The starting design is a 126-residue nanobody against a carrier domain-containing protein from Pectobacteriaceae.

Target sequence: MADIINDLITIITSELESLGLDEHRINLVLSGRELYGFSGILDSVKLVELIAGLNDRIEKITGKNIDLFERMDNEFFGNFSNINALSHYLAESIQHAPL

Starting nanobody: EVQLVESGGGVVQPGGSLRLSCAASGFTFSDYAMYWYRQAAGIERELIASISDDGTTQYVDSVKGRFTISRDNSENTMYLQMNSLRAEDTGLYYCARAPIAGIDNPGAGPRGSDYWGQGTLVTVSS

Backbone model:
């Protein structure tokens, strides 16, 4: 479990870089800075871009049919509050995804 | 830091055999699927064999029955036994690690250079 979380953190930071976040902001996120929310580093547009990019990248890596958008309920956005919450959400999504 | 080092390449006649090794460090080797790729001149790297963390193997048709992938988790090493070598097997052979622990999707391969070795050259020539 720890290895998969660390691997997913690497994937998340790579995606944030592709969205234009610089090294300083990546380091803030790794140190616990809120991703999305009141003090979040992402606005709603960047959040949607992150979700889409992660969905695509994770499906390519795992070969599993993963659809992060299908679970857009009231608790969904809490999964994006920080990088630790997001990494665990992705790991759980991979575990439960159909082949 | 993830490091992968291939060895065992060389010059061999058609019909000959070689055994390639991939020494791994910087990660928990037993948790990851591992792959062999090869690259002939002017061609993109192509997957030839994979071995999952649980030991399950896959091969492309052109090497089935001739090549055997294996791993020794106690030595953090993957192997490729190549028998009945042909001229078309000539190329640079790379080992690679899966990007996510416990996930084996050999078609995806790792992105970027951080999960590849430097390669070992195999030349099949009379």
């Amino acid at each position: 479990m720890a290895d998969i979380i660390n691997d997913l953190i690497t994937i998340i930071t790579s995606e944030l870089e592709s969205l234009g976040l610089d090294e300083h902001r990546i380091n803030l996120v790794l140190s616990g800075r809120e991703l999305y929310g009141f003090s979040g580093i992402l606005d709603s547009v960047k959040l949607v871009e992150l979700i889409a990019g992660l969905n695509d990248r994770i499906e390519k890596i795992t070969g599993k049919n993963i659809d992060l958008f299908e679970r857009m309920d009231n608790e969904f956005f809490g999964n994006f509050s920080n990088i630790n919450a997001l990494s665990h959400y992705l790991a759980e999504s991979i575990q439960h995804a159909p082949l | 830091e993830v490091q992968l080092v291939e060895s065992g390449g060389g010059v061999v006649q058609p019909g000959g055999s070689l055994r390639l090794s991939c020494a791994a460090s910087g990660f928990t080797f037993s948790d990851y699927a591992m792959y062999w790729y090869r690259q002939a001149a002017g061609i993109e790297r192509e997957l030839i064999a994979s071995i999952s963390d649980d030991g399950t193997t896959q091969y492309v048709d052109s090497v089935k029955g001739r090549f055997t992938i294996s791993r020794d988790n106690s030595e953090n090493t993957m192997y490729l036994q190549m028998n009945s070598l042909r001229a078309e097997d000539t190329g640079l052979y790379y080992c690679a690690r899966a990007p996510i622990a416990g996930i084996d999707n050999p078609g995806a391969g790792p992105r970027g250079s951080d999960y590849w070795g430097q390669g070992t050259l195999v030349t099949v020539s009379s």

Every structure and outcome here is a computed view of the interface, not a laboratory finding. Numbering is sequential along each chain.

The nanobody sits on a mostly helical surface, held largely by CDR3. Binder Y32, R97 and the backbone of A101 make polar contacts with target D7, while binder I100 rests against target I4, I11 and I61. Binder I103 and N105 reach the helix end at target K60, I61 and T62. Each variant is compared with the parent sequence, meaning the best design so far.

## Variant 1: I103->G/R111->L

If these CDR3 swaps go ahead, the parent sequence is predicted to remain by far the better binder. Binder I103 lies against target T62, and binder R111 against the like-charged target R57. The variant cannot be placed reliably. Glycine removes a hydrophobic side chain and may loosen the loop, but the two effects are not separated.

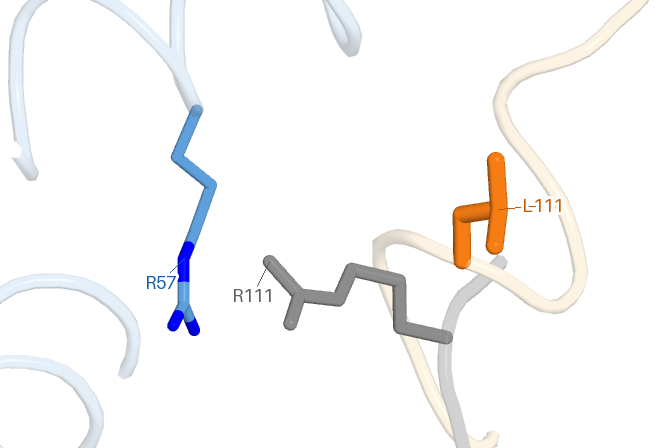
R111->L beside target R57, with the old side chain gray, the new one orange and target residues blue. Here and below, any dashes link polar atoms that lie close in one sampled model; only those that persist from model to model count as bonds in the text.

## Variant 2: P99->A/S113->D

Given these CDR3 swaps, the nanobody is expected to bind better. Binder A99 keeps proline's contact with target I61, and D113 now meets I61 too, where serine had no stable partner. An acid may also suit the nearby target R57, though neither swap can be credited alone. Both carry forward.

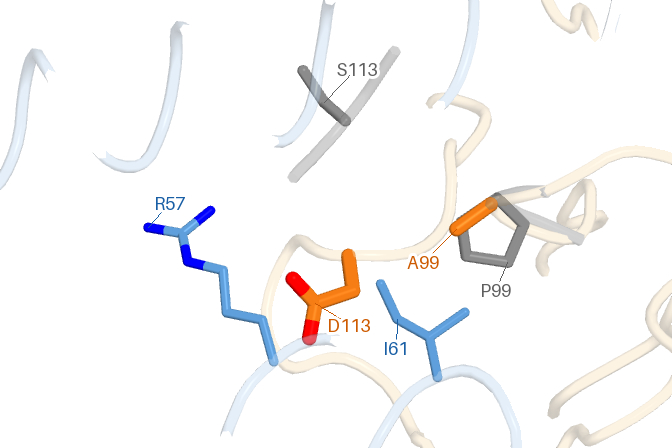
P99->A/S113->D with target R57 and I61.

## Variant 3: Y32->Q/N105->D

This variant's modelled binding is far weaker than that of the parent sequence. Binder Y32, in CDR1, lies against target D3 and D7 and hydrogen-bonds to D7. Binder N105, in CDR3, hydrogen-bonds to the backbone of target K60 and I61. With both changed, no dependable pose emerges, and either swap could be responsible.

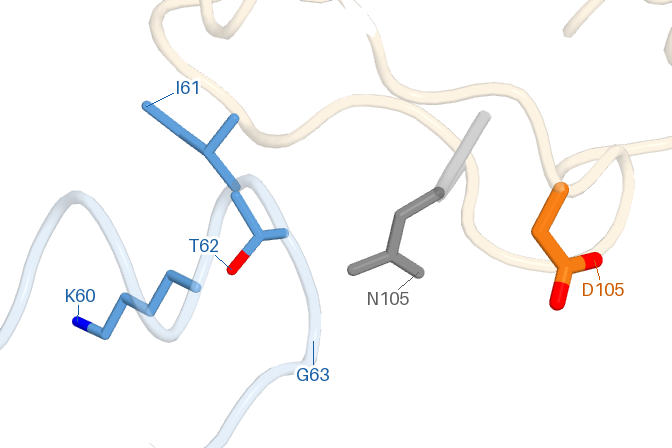
N105->D, overlaid on the parent's pose, with target K60, I61, T62 and G63.

## Variant 4: Y115->S

With this CDR3 swap, the parent sequence is predicted to stay the better binder. Binder Y115 only grazes target T10, and serine makes no lasting contact. So small a contact hardly explains the drop; the ring may also help support the loop.

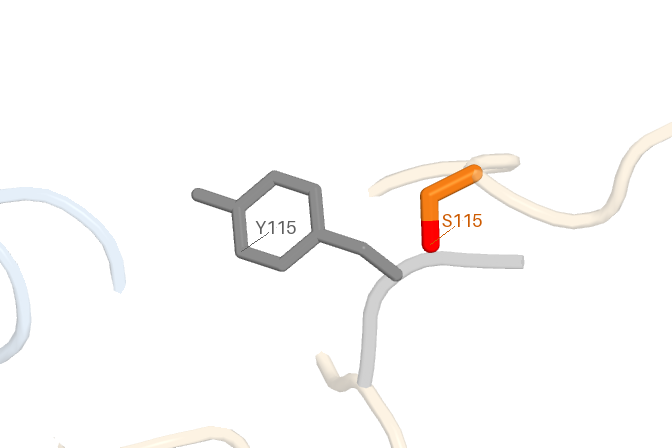
Y115->S, with the parent overlaid on the variant's pose.

## Variant 5: N105->G/A108->L

A nanobody given these CDR3 swaps is expected to bind worse. Binder G105 loses asparagine's hydrogen bonds to the backbone of target K60 and I61 and merely brushes I61. Binder L108, although larger than alanine, stays at the fringe. Binder I103 gains a contact with target I94, apparently too little to compensate.

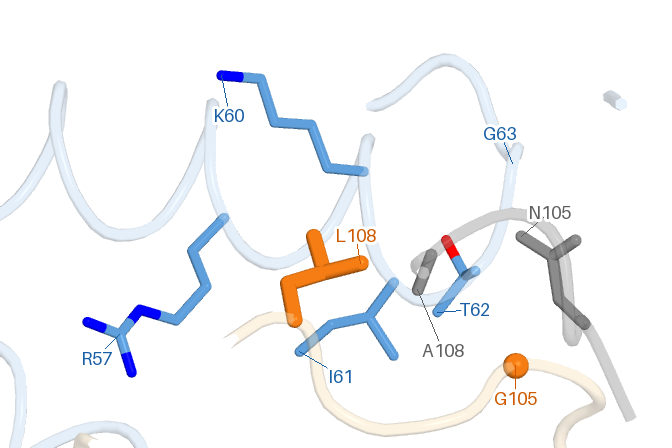
N105->G/A108->L with target R57, K60, I61, T62 and G63.

## Variant 6: D31->S

For this CDR1 variant, computed binding is stronger than that of the parent sequence. Binder D31 holds a negative charge close to target D3, whereas serine hydrogen-bonds to D3. Replacing a repelling group with a small neutral donor plausibly explains the gain. S31 carries forward.

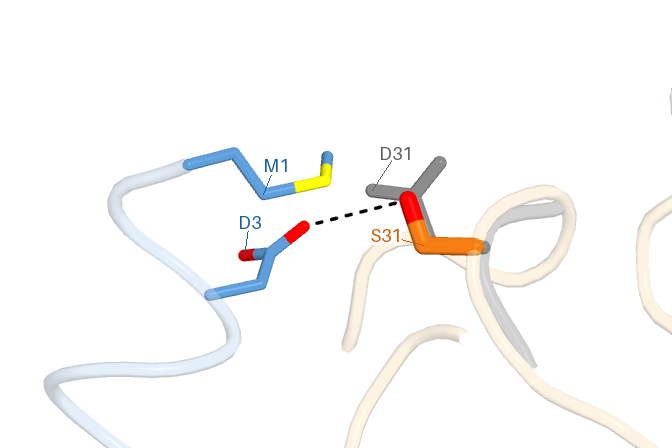
D31->S with target M1 and D3.

## Variant 7: I100->N

If this CDR3 swap is made, the parent sequence is predicted to be much the better binder. Binder I100 nestles against target I11 and I61, bridging two helices. Asparagine yields no trustworthy placement, probably because its amide would have to shed water against a largely hydrophobic patch.

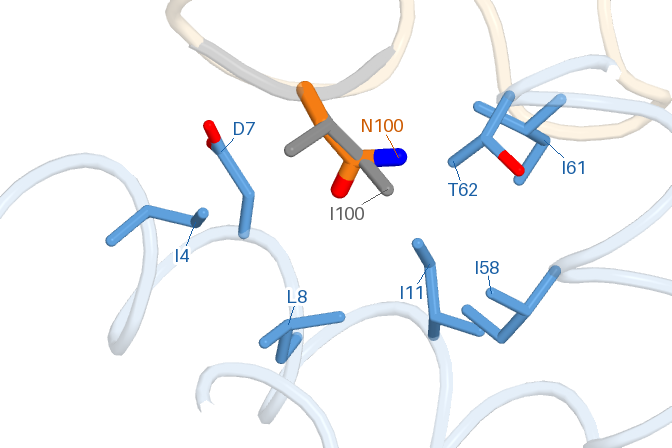
I100->N, overlaid on the parent's pose, among target residues including I4, D7, I11 and I61.

## Variant 8: T28->L/A101->I

With these swaps in CDR1 and CDR3, the nanobody is expected to bind far worse. Binder position 28 skims target D3 either way. Binder I101 keeps alanine's contact with target D3 and its backbone hydrogen bond to D7, and also reaches I4, but binder S31 loses its bond to D3. Extra bulk may shift the loops, though neither swap is tested alone.

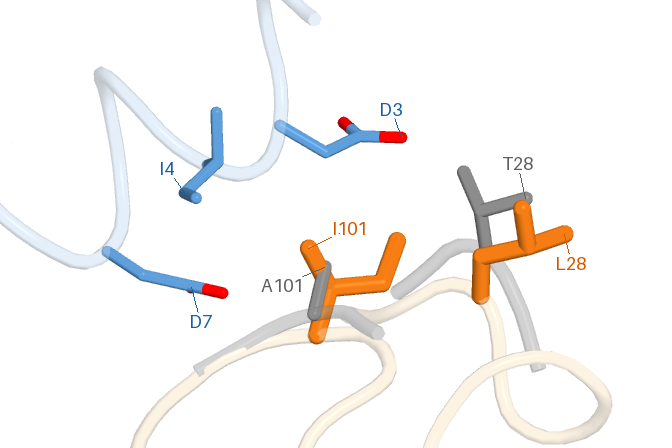
T28->L/A101->I with target D3, I4 and D7.

## Variant 9: A101->F

Here, modelled binding falls far below that of the parent sequence. Binder A101 fits against target D3 while its backbone bonds to target D7, and phenylalanine leaves the pose unresolved. Together with the previous variant, this suggests that the close backbone approach leaves little room for a large side chain.

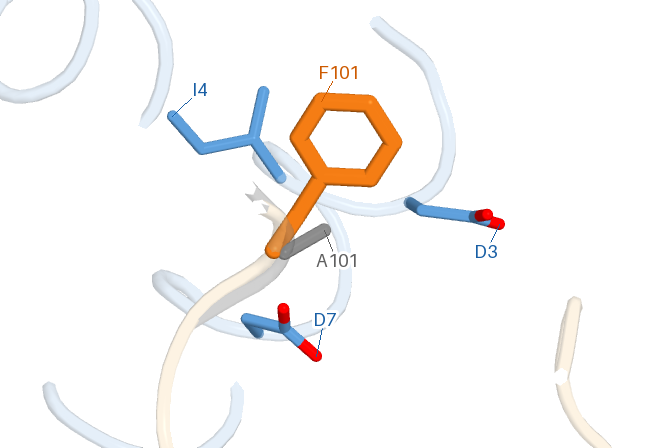
A101->F with target D3, I4 and D7.

## Variant 10: S31->W

Should this swap go ahead, the parent sequence is predicted to remain far ahead. Binder S31 offers target D3 a hydrogen bond, while the tryptophan variant has no reliable placement. The bulky indole probably crowds the start of the target helix and cannot stand in for the small hydroxyl.

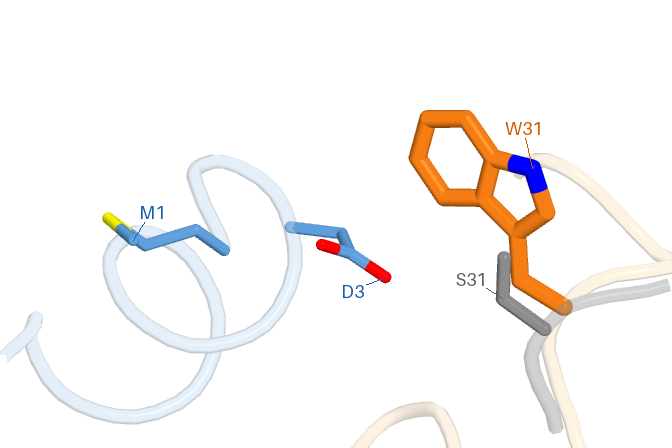
S31->W with target M1 and D3.

## Variant 11: N105->D

Given this swap alone, the nanobody is expected to bind far worse. In the current parent, binder N105 hydrogen-bonds to the backbone of target K60 and rests on T62. Aspartate loses both and lies against target I61 instead. Carbonyls exposed at a helix's C-terminal end favor donors, so trading an amide for a similarly sized carboxylate likely turns attraction into repulsion.

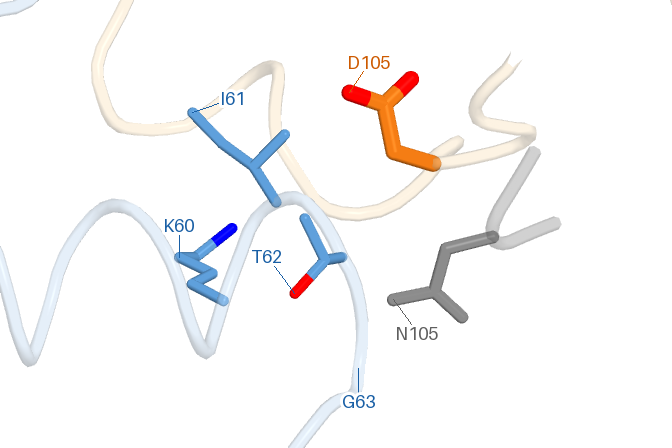
N105->D with target K60, I61, T62 and G63.

## Variant 12: R111->D

This variant's computed binding is about level with that of the parent sequence. Binder R111 now only skims target K60, and aspartate finds no stable partner. Tolerance of a charge reversal suggests a peripheral position. The parent sequence stays unchanged.

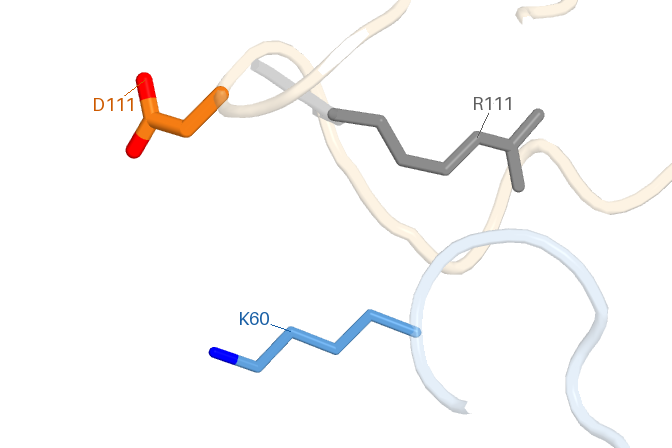
R111->D with target K60.

## Variant 13: Y32->N

If this swap is made, the parent sequence is predicted to keep its lead. Binder Y32 both leans on target D7 and hydrogen-bonds to it, while asparagine, probably too short, makes no lasting contact. Elsewhere, binder T28 gains hydrogen bonds to target D3 and binder I100 reaches target L8. However, binder S31 loses its bond to D3, and binder N105 leaves target T62.

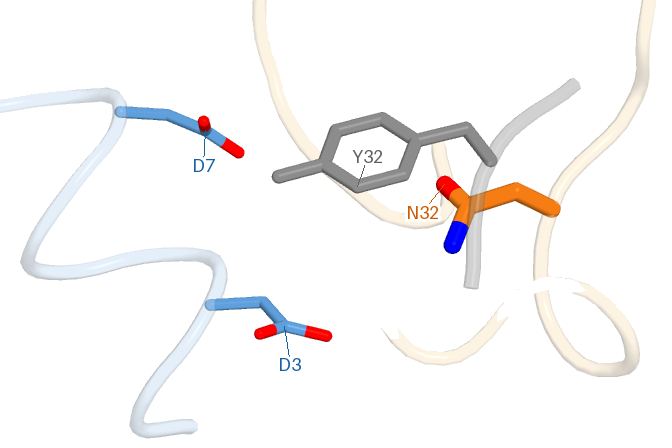
Y32->N with target D3 and D7.

## Variant 14: D104->Y/R111->D

With these CDR3 swaps, the nanobody is expected to bind better. Neither new side chain holds a target contact, although binder I100 now also presses on target D7. The contacts do not readily explain the gain. Since R111->D alone makes little difference, D104->Y or the combination seems responsible, perhaps through loop shape. Both carry forward.

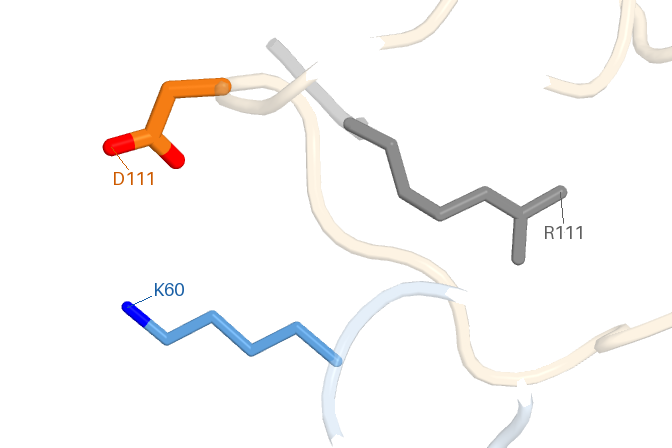
R111->D, one swap of the pair, with target K60.

## Variant 15: S31->G/Y32->H

Modelled binding for this CDR1 variant is far weaker than for the parent sequence. Binder S31 by now only brushes target D3, and glycine loses even that. Binder H32 keeps a hydrogen bond to target D7, but neither it nor binder I100 packs against D7. Binder T28 gains a bond to target D3. Hydrogen bonds alone may not replace a snug fit, and glycine may also loosen the loop.

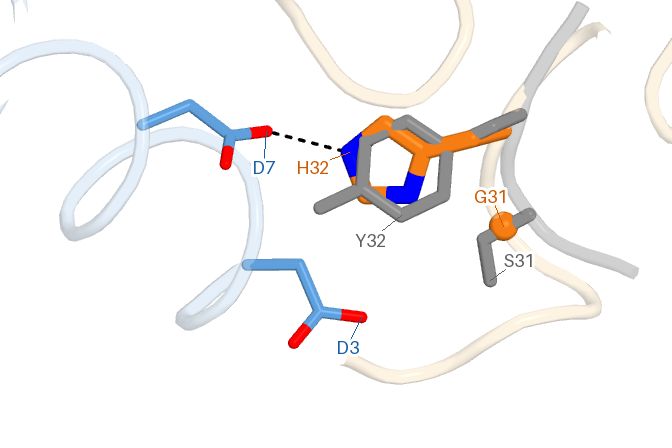
S31->G/Y32->H with target D3 and D7.

## Variant 16: N105->D/Y115->D

If both swaps go ahead, the parent sequence is predicted to be the better binder by a wide margin. They remove the amide of binder N105, which bonds to the backbone of target K60 and I61, and the ring that grazes target T10. No dependable pose results. N105->D is very costly alone, so the share due to Y115->D is unknown.

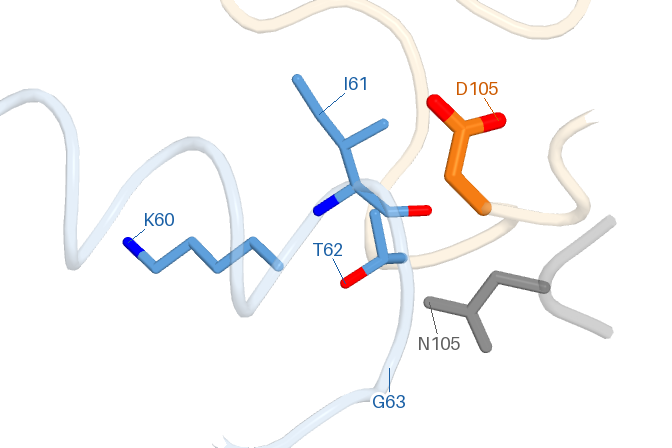
N105->D, overlaid on the parent's pose, beside target K60, I61, T62 and G63.

## Variant 17: D113->I

Given this swap, the nanobody is expected to bind worse. Binder D113 forms a salt bridge with target R57 and rests on I61, and isoleucine does neither. Binder D111 gains a contact with target K60, but binder I100 and I103 lose theirs with target D7 and I61, respectively. The salt bridge may therefore help seat the whole loop.

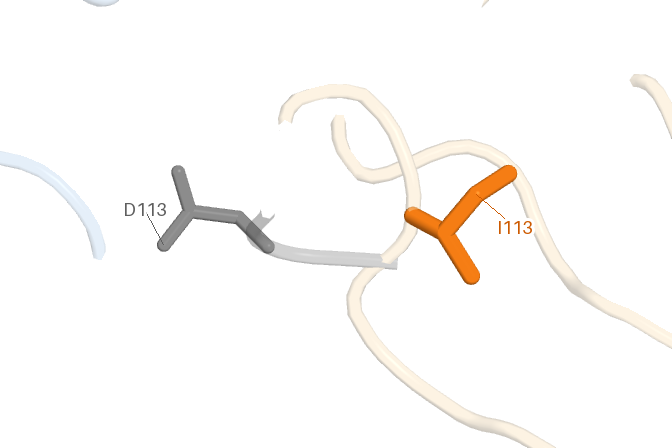
D113->I, with the parent overlaid on the variant's pose.

## The resulting design

The best design is variant 14, which carries D31->S/P99->A/D104->Y/R111->D/S113->D relative to the start. It is predicted to bind far better than the starting nanobody, and its interface is modelled with confidence.

Final sequence: EVQLVESGGGVVQPGGSLRLSCAASGFTFSSYAMYWYRQAAGIERELIASISDDGTTQYVDSVKGRFTISRDNSENTMYLQMNSLRAEDTGLYYCARAAIAGIYNPGAGPDGDDYWGQGTLVTVSS

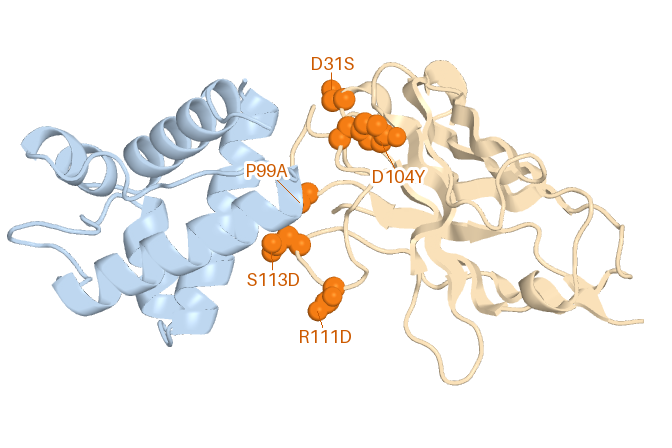
The final complex, with the target pale blue, the binder pale orange and side chains that differ from the start as orange spheres.

## What this target wants

The predictions favor a close fit around target D7: a tyrosine at binder position 32 for both packing and hydrogen bonding, a salt bridge from binder R97 (never varied), and a small A101 whose backbone can approach. Beside target D3, serine fares best of the residues tried at binder position 31.

They also favor hydrophobic cover, with binder I100 across target I11 and I61, supported by binder A99 on target I61 and binder I103 on target I61 and T62. At that helix end, they prefer the neutral amide of binder N105 facing the backbone, and an acid at binder position 113 paired with target R57. Binder Y104 and D111 help as a pair, for unclear reasons.

The changes to avoid in the binder, by these predictions, are an acid at 31 or 105, bulk at 31 or 101, a polar residue at 100, loss of the acid at 113, and smaller replacements for Y32 or Y115.